Q: How can a binder hold a protein surface where greasy side chains sit right beside charged ones? A nonpolar patch wants to be covered and kept from water, while an acid or a base wants a partner of opposite charge or a hydrogen bond. The example is a nanobody against a putative transcriptional regulator from *Owenweeksia hongkongensis*.
The target sequence: MVRTGKIKALREQNEMTQEVLADFLNVSQPTYARMESGRQKLRVEQLFLLAHVFRVKPIELIDLSNVL
The starting nanobody: QVQLVESGGGSVQAGGSLRLSCAASGYTNNVLAYGWFRQAPGKEREGVAALVTVGGNTYYADSVKGRFTVSLDNAKNTVYLQMNSLKPEDTALYYCAAGQVKRKDILNPGKWAYWGQGTQVTVSA

Structure prediction before any mutation:
Amino acid sequence: MVRTGKIKALREQNEMTQEVLADFLNVSQPTYARMESGRQKLRVEQLFLLAHVFRVKPIELIDLSNVL
Amino acid sequence: QVQLVESGGGSVQAGGSLRLSCAASGYTNNVLAYGWFRQAPGKEREGVAALVTVGGNTYYADSVKGRFTVSLDNAKNTVYLQMNSLKPEDTALYYCAAGQVKRKDILNPGKWAYWGQGTQVTVSA
């Protein structure tokens, strides 16, 4: 599961707008908003790009508690 | 805050080369792009080259494509502008910039947050 709440927190901590991140993911801003709220699934490559942007490891954006 | 310090400007004859450097310091972890801009006397500041830190994509003004190369050394937090085949029209004050700029606005000087003080490049015929 993607930790969408942490993604939002990281974006706000870095003072980034949804428009800027949507641009880097090559999606529209409304699409990014749905992904950040958990209403639309992120693809794996999008997750890796966000991890790179936020300078965190991809595993930090994944909740594994339901798998373990 | 991000601080930017340019160096490497100077005078050169047409056809020559110069390499500009921009040392970035401060809180650079949220910088998504670095850019080079220039302003000639009596003209507006214009975008020259830019680099996106994620993925490393580069962007160039049409007037410099094939002649200028922007690059980033992450270990040194230093952005370079290699300028080859210089022309008198390249004479300007060159600025380094940093920010969180969308790709469509990457060469728009009005969209950048942090600026250096500039380094002069003069190209004589």
Where do the two touch?

A: The target offers nonpolar M16, V20, F24, L49 and V53, with acidic E19 and D23 and basic R55 close by. Residues are numbered straight along each chain, not by an antibody scheme. In the nanobody's CDR1, N29 makes a backbone H-bond to R55, N30 lies against N14, and L32 covers M16 and F24. In CDR2, V52 meets F24 and V54 meets H52 and V53. In CDR3, Q100 H-bonds to the backbone of N14, K102 pairs with E19, and R103 binds D23. Every structure and every verdict here is computed, and no binding has been measured. This starting nanobody is the first baseline.

Q: Take N30Y + R103N. The first replacement puts an aromatic ring near the target's N14. The second shortens a CDR3 side chain that H-bonds to the backbone of D23. How does the pair fare?

A: It comes out behind in the prediction, so the baseline stays. The model places neither Y30 nor N103 with confidence, so their new contacts are unknown. One likely factor is that N103 lacks arginine's positive charge beside acidic D23, but the pair doesn't show which replacement matters more.

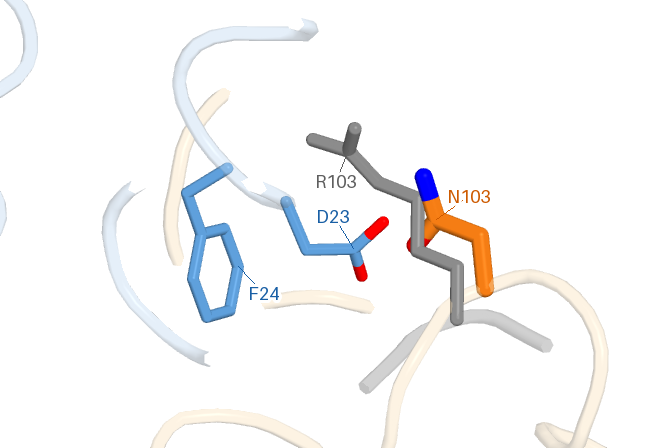
Close-up of R103N near the target's D23 and F24, with the old side chain in gray, the new one in orange and the target in blue. Only one of the repeated predictions is pictured each time, with dashes for its possible hydrogen bonds; only those that persist from model to model count as bonds in the text.

Q: What about N29D + L32I, both in CDR1? One puts an acid next to the target's R55, and the other swaps one nonpolar side chain for another over M16 and F24.

A: This variant is a poorer predicted binder than the baseline, which is kept. Neither D29 nor I32 is positioned reliably, so the contacts can't explain the result or divide the blame.

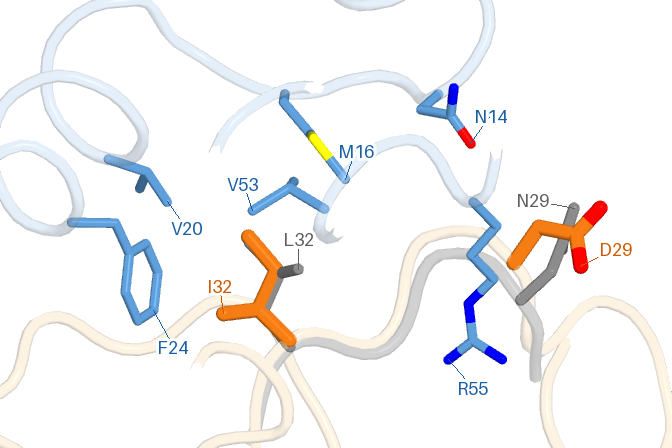
Close-up of N29D and L32I, with the target's N14, M16, V20, F24, V53 and R55.

Q: Now R103Y alone. Tyrosine can still H-bond, and it brings a ring. Can it stand in for arginine beside D23?

A: The model says it is less likely to bind, and R103 remains in the baseline. The pose of Y103 is uncertain. Since tyrosine is neutral, the probable cost is the loss of a positive charge next to the acid.

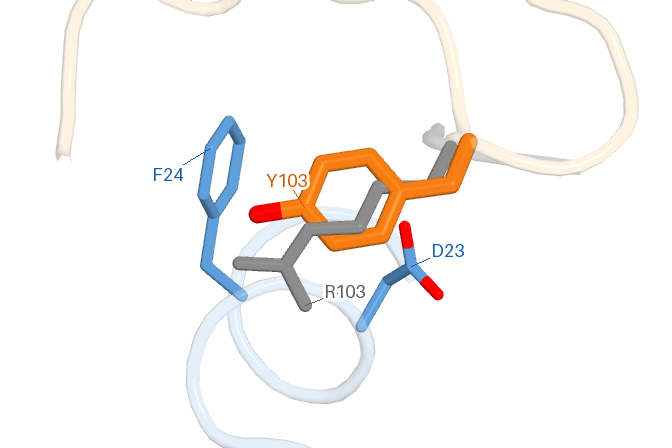
Close-up of R103Y beside the target's D23 and F24.

Q: G55 in CDR2 has no side chain and only just reaches the target's H52. What does G55H do?

A: It is predicted to be tolerated, with no real change, and it isn't carried forward. H55 now rests against nonpolar L49, and R103 gains an H-bond to N26. These additions bring no clear predicted benefit, and the contacts don't say why.

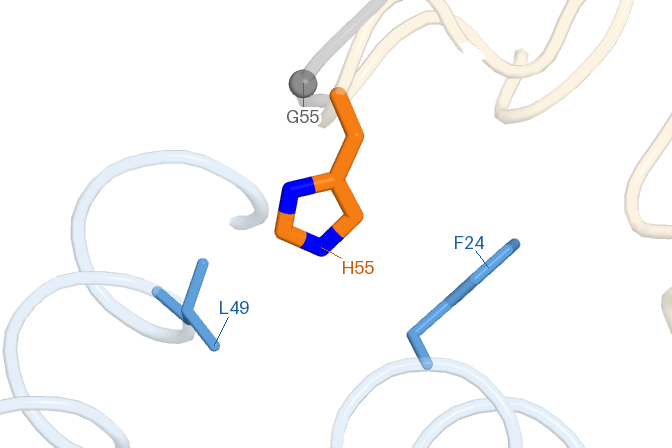
Close-up of G55H, with the target's F24 and L49.

Q: V52, also in CDR2, lies against F24, with D23 nearby. V52R trades a small nonpolar side chain for a long, positively charged one. Is that wise over a greasy residue?

A: It is predicted to strengthen binding by a large margin, and it becomes the new baseline. R52 forms a salt bridge with D23 while still covering F24. A long side chain with a charged end plausibly serves both neighbors. V54 also comes to touch F24, and R103 gains an H-bond to N26.

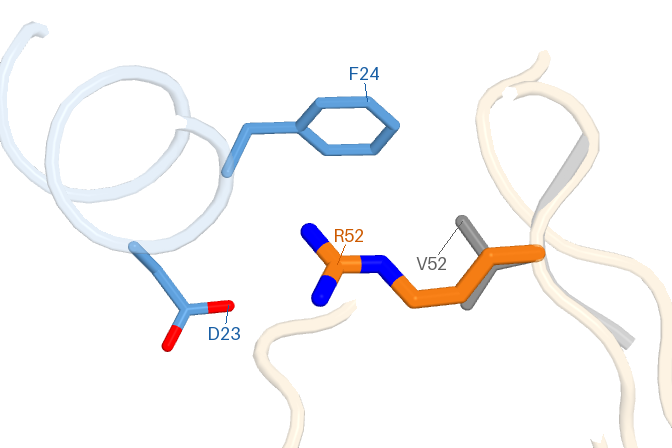
Close-up of V52R, with the target's D23 and F24.

Q: With R52 in place, consider N29E + K102Y. K102 now touches V20 and D23, and its earlier salt bridge with E19 no longer appears. Does an acid near R55, plus a ring in CDR3, help?

A: The pair is predicted to be strongly damaging, and the baseline is unchanged. E29 still touches R55, but the backbone H-bond there is gone. Y102 covers E19, V20 and D23, and L32 adds V20. Those contacts don't account for so large a drop, and the two replacements can't be separated.

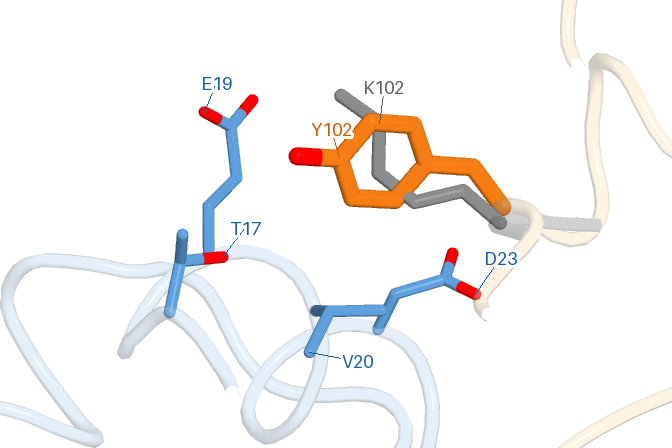
Close-up of K102Y, with the target's T17, E19, V20 and D23.

Q: Then K102L alone. It gives up a positive charge in a spot flanked by two acids, E19 and D23. Can a purely nonpolar side chain do well there?

A: It comes out ahead in the prediction, and L102 joins the baseline. L102 touches E19, V20 and D23, one residue more than lysine did. A likely reason is that leucine suits nonpolar V20, while R52 and R103 already answer D23.

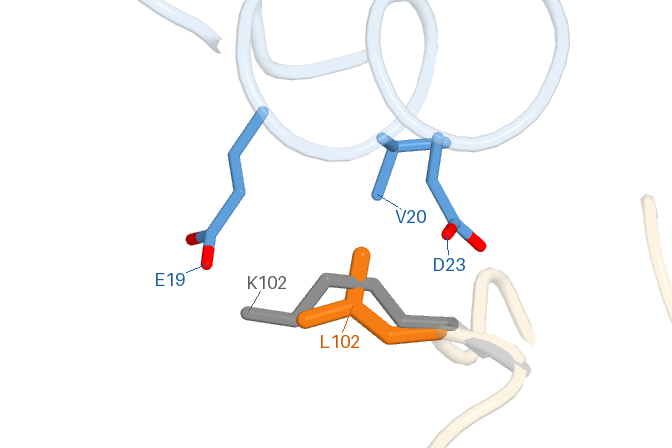
Close-up of K102L, with the target's E19, V20 and D23.

Q: Does the same logic extend along CDR3? Q100L + V101I makes position 100 nonpolar, where Q100 H-bonds to the backbone of N14 and touches M16 and V20. It also enlarges V101, which sits at the edge near D23.

A: By the model, this variant is far less likely to bind, so both original residues stay. L100 keeps M16 but loses V20 and the H-bond, which a leucine side chain cannot make. I101 remains at the edge, as V101 was. The lost H-bond is a reasonable suspect, though the pair doesn't isolate it.

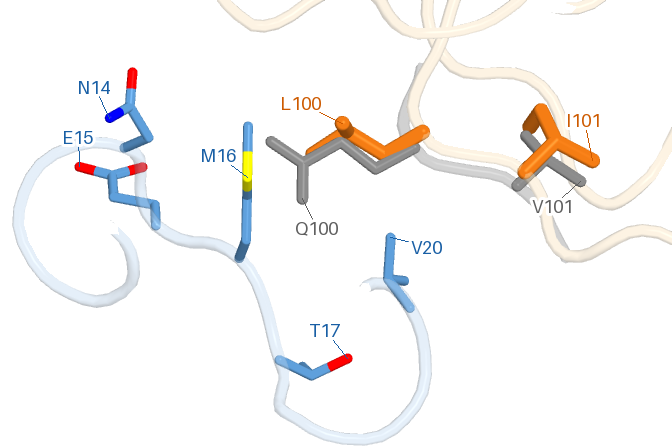
Close-up of Q100L and V101I, with the target's N14, E15, M16, T17 and V20.

Q: L32I by itself is a subtle change: the same atoms, branched differently. Does the nonpolar patch of M16 and F24 notice?

A: It does, and the variant is a much poorer predicted binder; L32 is retained. I32 has only marginal contact with M16, V20 and V53, and its hold on F24 is gone. R103 gains contact with N26, without rescuing the prediction. Both side chains are nonpolar, so shape probably matters here as well as greasiness.

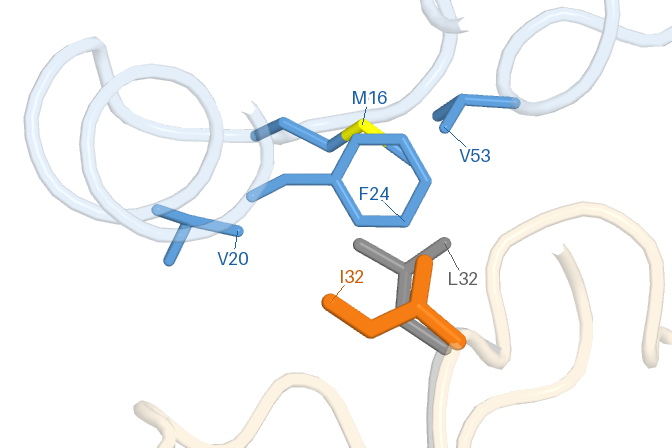
Close-up of L32I, with the target's M16, V20, F24 and V53.

Q: Y27, at the start of CDR1, sits at the fringe near N14. Would the larger ring of Y27W gain more surface?

A: It does gain surface, yet the prediction is level with the baseline, which stands. W27 covers N14 and E15, L32 reaches V20, and Q100 H-bonds to the backbone of E15. Against that, N29 loses its packing on R55, and N30 loses an H-bond to the backbone of N14. The gains and losses may roughly cancel.

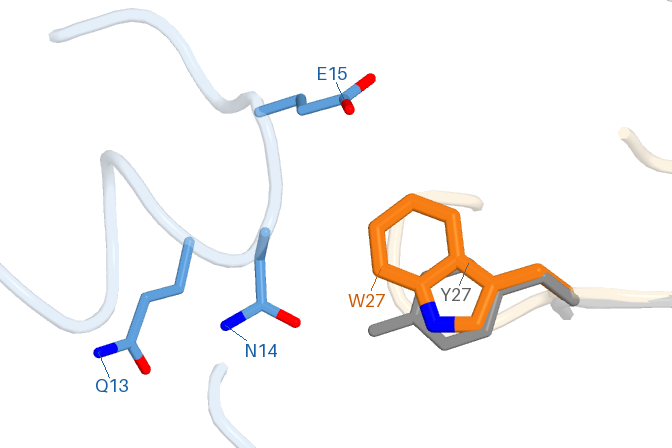
Close-up of Y27W, with the target's Q13, N14 and E15.

Q: N29Q + R103T lengthens an amide near R55 and replaces arginine with a small, neutral side chain. R103 now has a salt bridge with D23 as well as its H-bonds. What follows?

A: Binding is predicted to weaken severely, and neither replacement is adopted. Q29 preserves both the backbone H-bond and the packing on R55. T103 keeps its backbone H-bond to D23 and makes one with its side chain, but the salt bridge and the H-bond to N26 disappear. N30 also loses its H-bond to N14. The missing charge at 103 is the likelier cause, although this pair alone can't prove it.

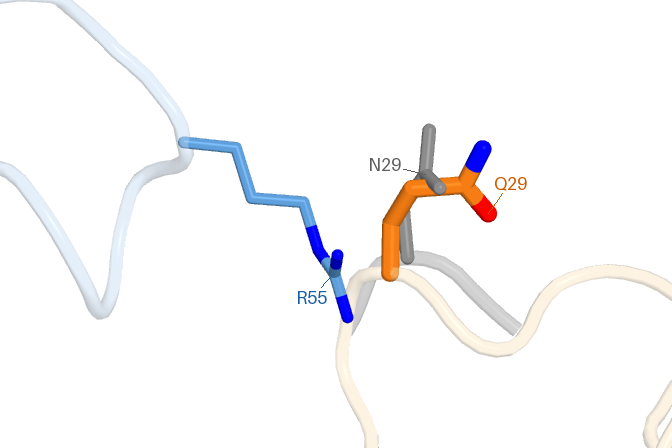
Close-up of N29Q beside the target's R55.

Q: If isoleucine falls short at position 32, does a bigger nonpolar group do better? L32F puts a ring there.

A: It falls far behind in the prediction, and leucine holds its place. F32 touches V20, F24 and V53 but gives up M16. Nearby, N30 no longer packs against N14, and the H-bond from Q100 shifts from the backbone of N14 to that of E15. The bulkier ring probably disturbs its surroundings.

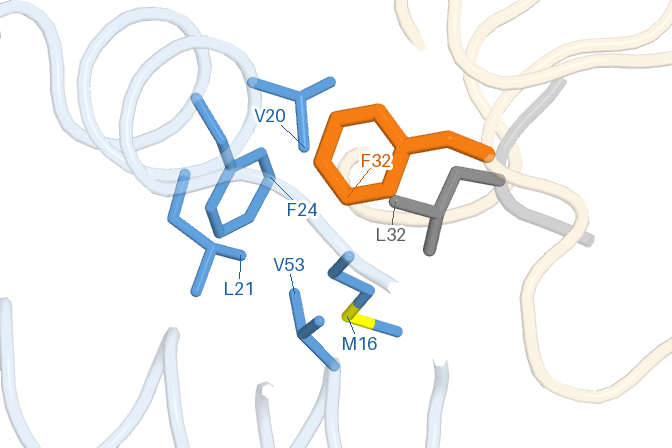
Close-up of L32F, with the target's M16, V20, L21, F24 and V53.

Q: Q100N keeps the amide and shortens the side chain by one carbon. Is the amide enough?

A: No, this replacement is predicted to be highly damaging, and Q100 stays. N100 only grazes E15, M16 and V20, and the H-bond to N14 is lost. The shorter side chain probably doesn't reach far enough.

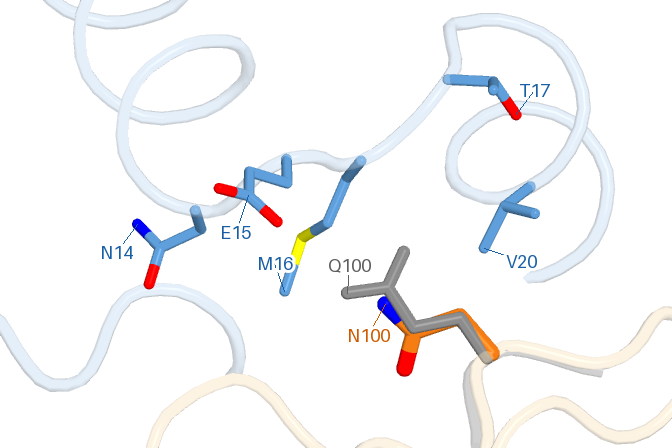
Close-up of Q100N, with the target's N14, E15, M16, T17 and V20.

Q: L32K puts a long, charged side chain over M16 and F24. R52 covers F24 too, so could lysine manage the same here?

A: The model rates it much less likely to bind, so L32 remains. K32 has no dependable position. A charged group is probably a poor match for the nonpolar side chains that L32 covers.

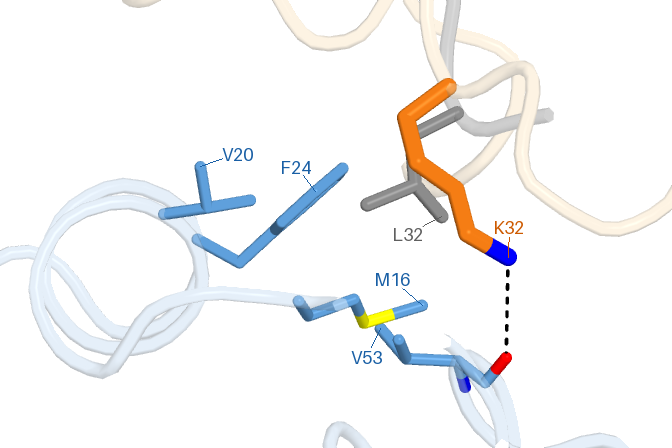
Close-up of L32K, with the target's M16, V20, F24 and V53.

Q: N29D alone sets an acid against basic R55. Does opposite charge pay off here?

A: The variant is predicted to be neutral, and the baseline keeps N29. D29 retains the backbone H-bond and the packing, and it adds a salt bridge with R55. The contacts alone would suggest a gain, so they don't explain why none appears.

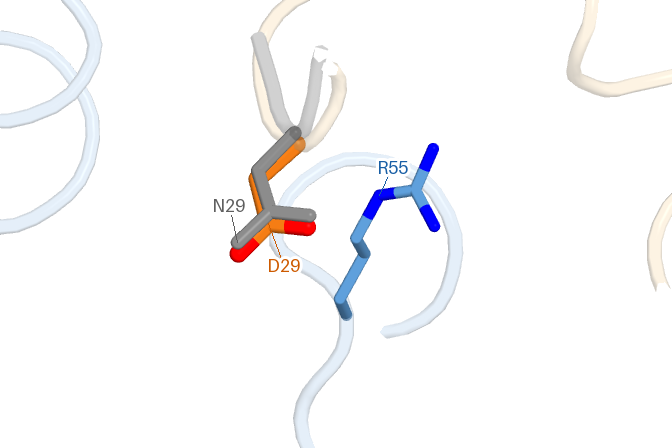
Close-up of N29D beside the target's R55.

Q: Last, N29Q + N30Q lengthens two neighboring amides in CDR1. N29 has its backbone H-bond to R55, and N30 has an H-bond to the backbone of N14. Is the extra length useful?

A: The pair is predicted to be advantageous, and it becomes the baseline. Both of those H-bonds are lost, while Q29 still packs on R55 and Q30 on N14. Elsewhere, Y27 gains an H-bond to N14, L32 reaches V20, and V54 reaches L49. This wider contact may outweigh the losses, but how much each glutamine contributes is unknown.

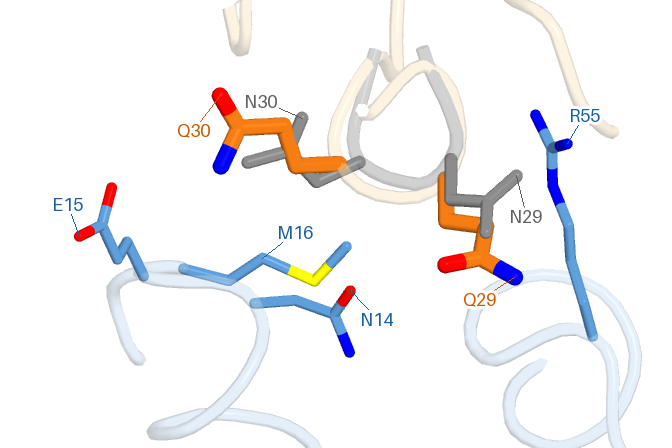
Close-up of N29Q and N30Q, with the target's N14, E15, M16 and R55.

Q: Which design finishes best, and what does it contain?

A: The last baseline does, carrying V52R, K102L, N29Q and N30Q. It is a far better predicted binder than the starting nanobody.
The final sequence: QVQLVESGGGSVQAGGSLRLSCAASGYTQQVLAYGWFRQAPGKEREGVAALRTVGGNTYYADSVKGRFTVSLDNAKNTVYLQMNSLKPEDTALYYCAAGQVLRKDILNPGKWAYWGQGTQVTVSA

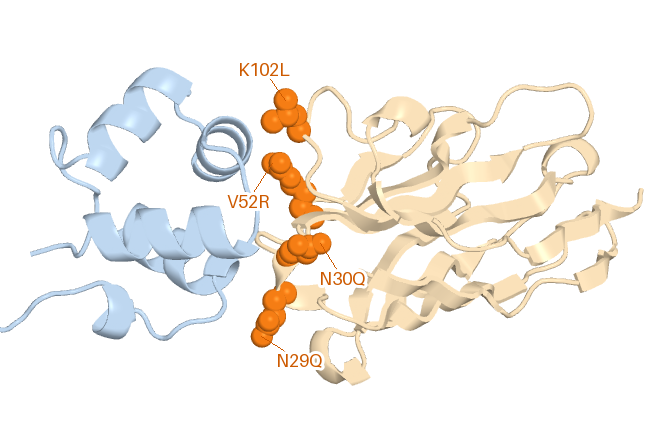
The whole final complex, with the target in pale blue, the binder in pale orange, and the side chains that differ from the start as orange spheres.

Q: So what does this target want from a binder?

A: The predictions favor positive charge at the acid and a close nonpolar fit beside it. For D23, they favor arginine at binder positions 52 and 103. Tyrosine alone at 103 does worse, and asparagine and threonine fare badly there too, though only in pairs. For M16 and F24, they favor leucine at 32: isoleucine, phenylalanine and lysine each cost a great deal, so neither greasiness nor size is enough. Beside V20, leucine at 102 is preferred to lysine, even with acids around it.

At 100, the predictions favor glutamine, which reaches the backbone of N14. Asparagine is too costly, and leucine looks poor in its one pairing. The CDR1 edge is more forgiving: aspartate at 29 and tryptophan at 27 change little, as does histidine at 55 in CDR2. Glutamines at 29 and 30 help as a pair, with their separate shares unresolved. The pattern to avoid is giving up the charge at 103, the reach at 100 or the shape at 32, and an added contact doesn't by itself promise a better prediction.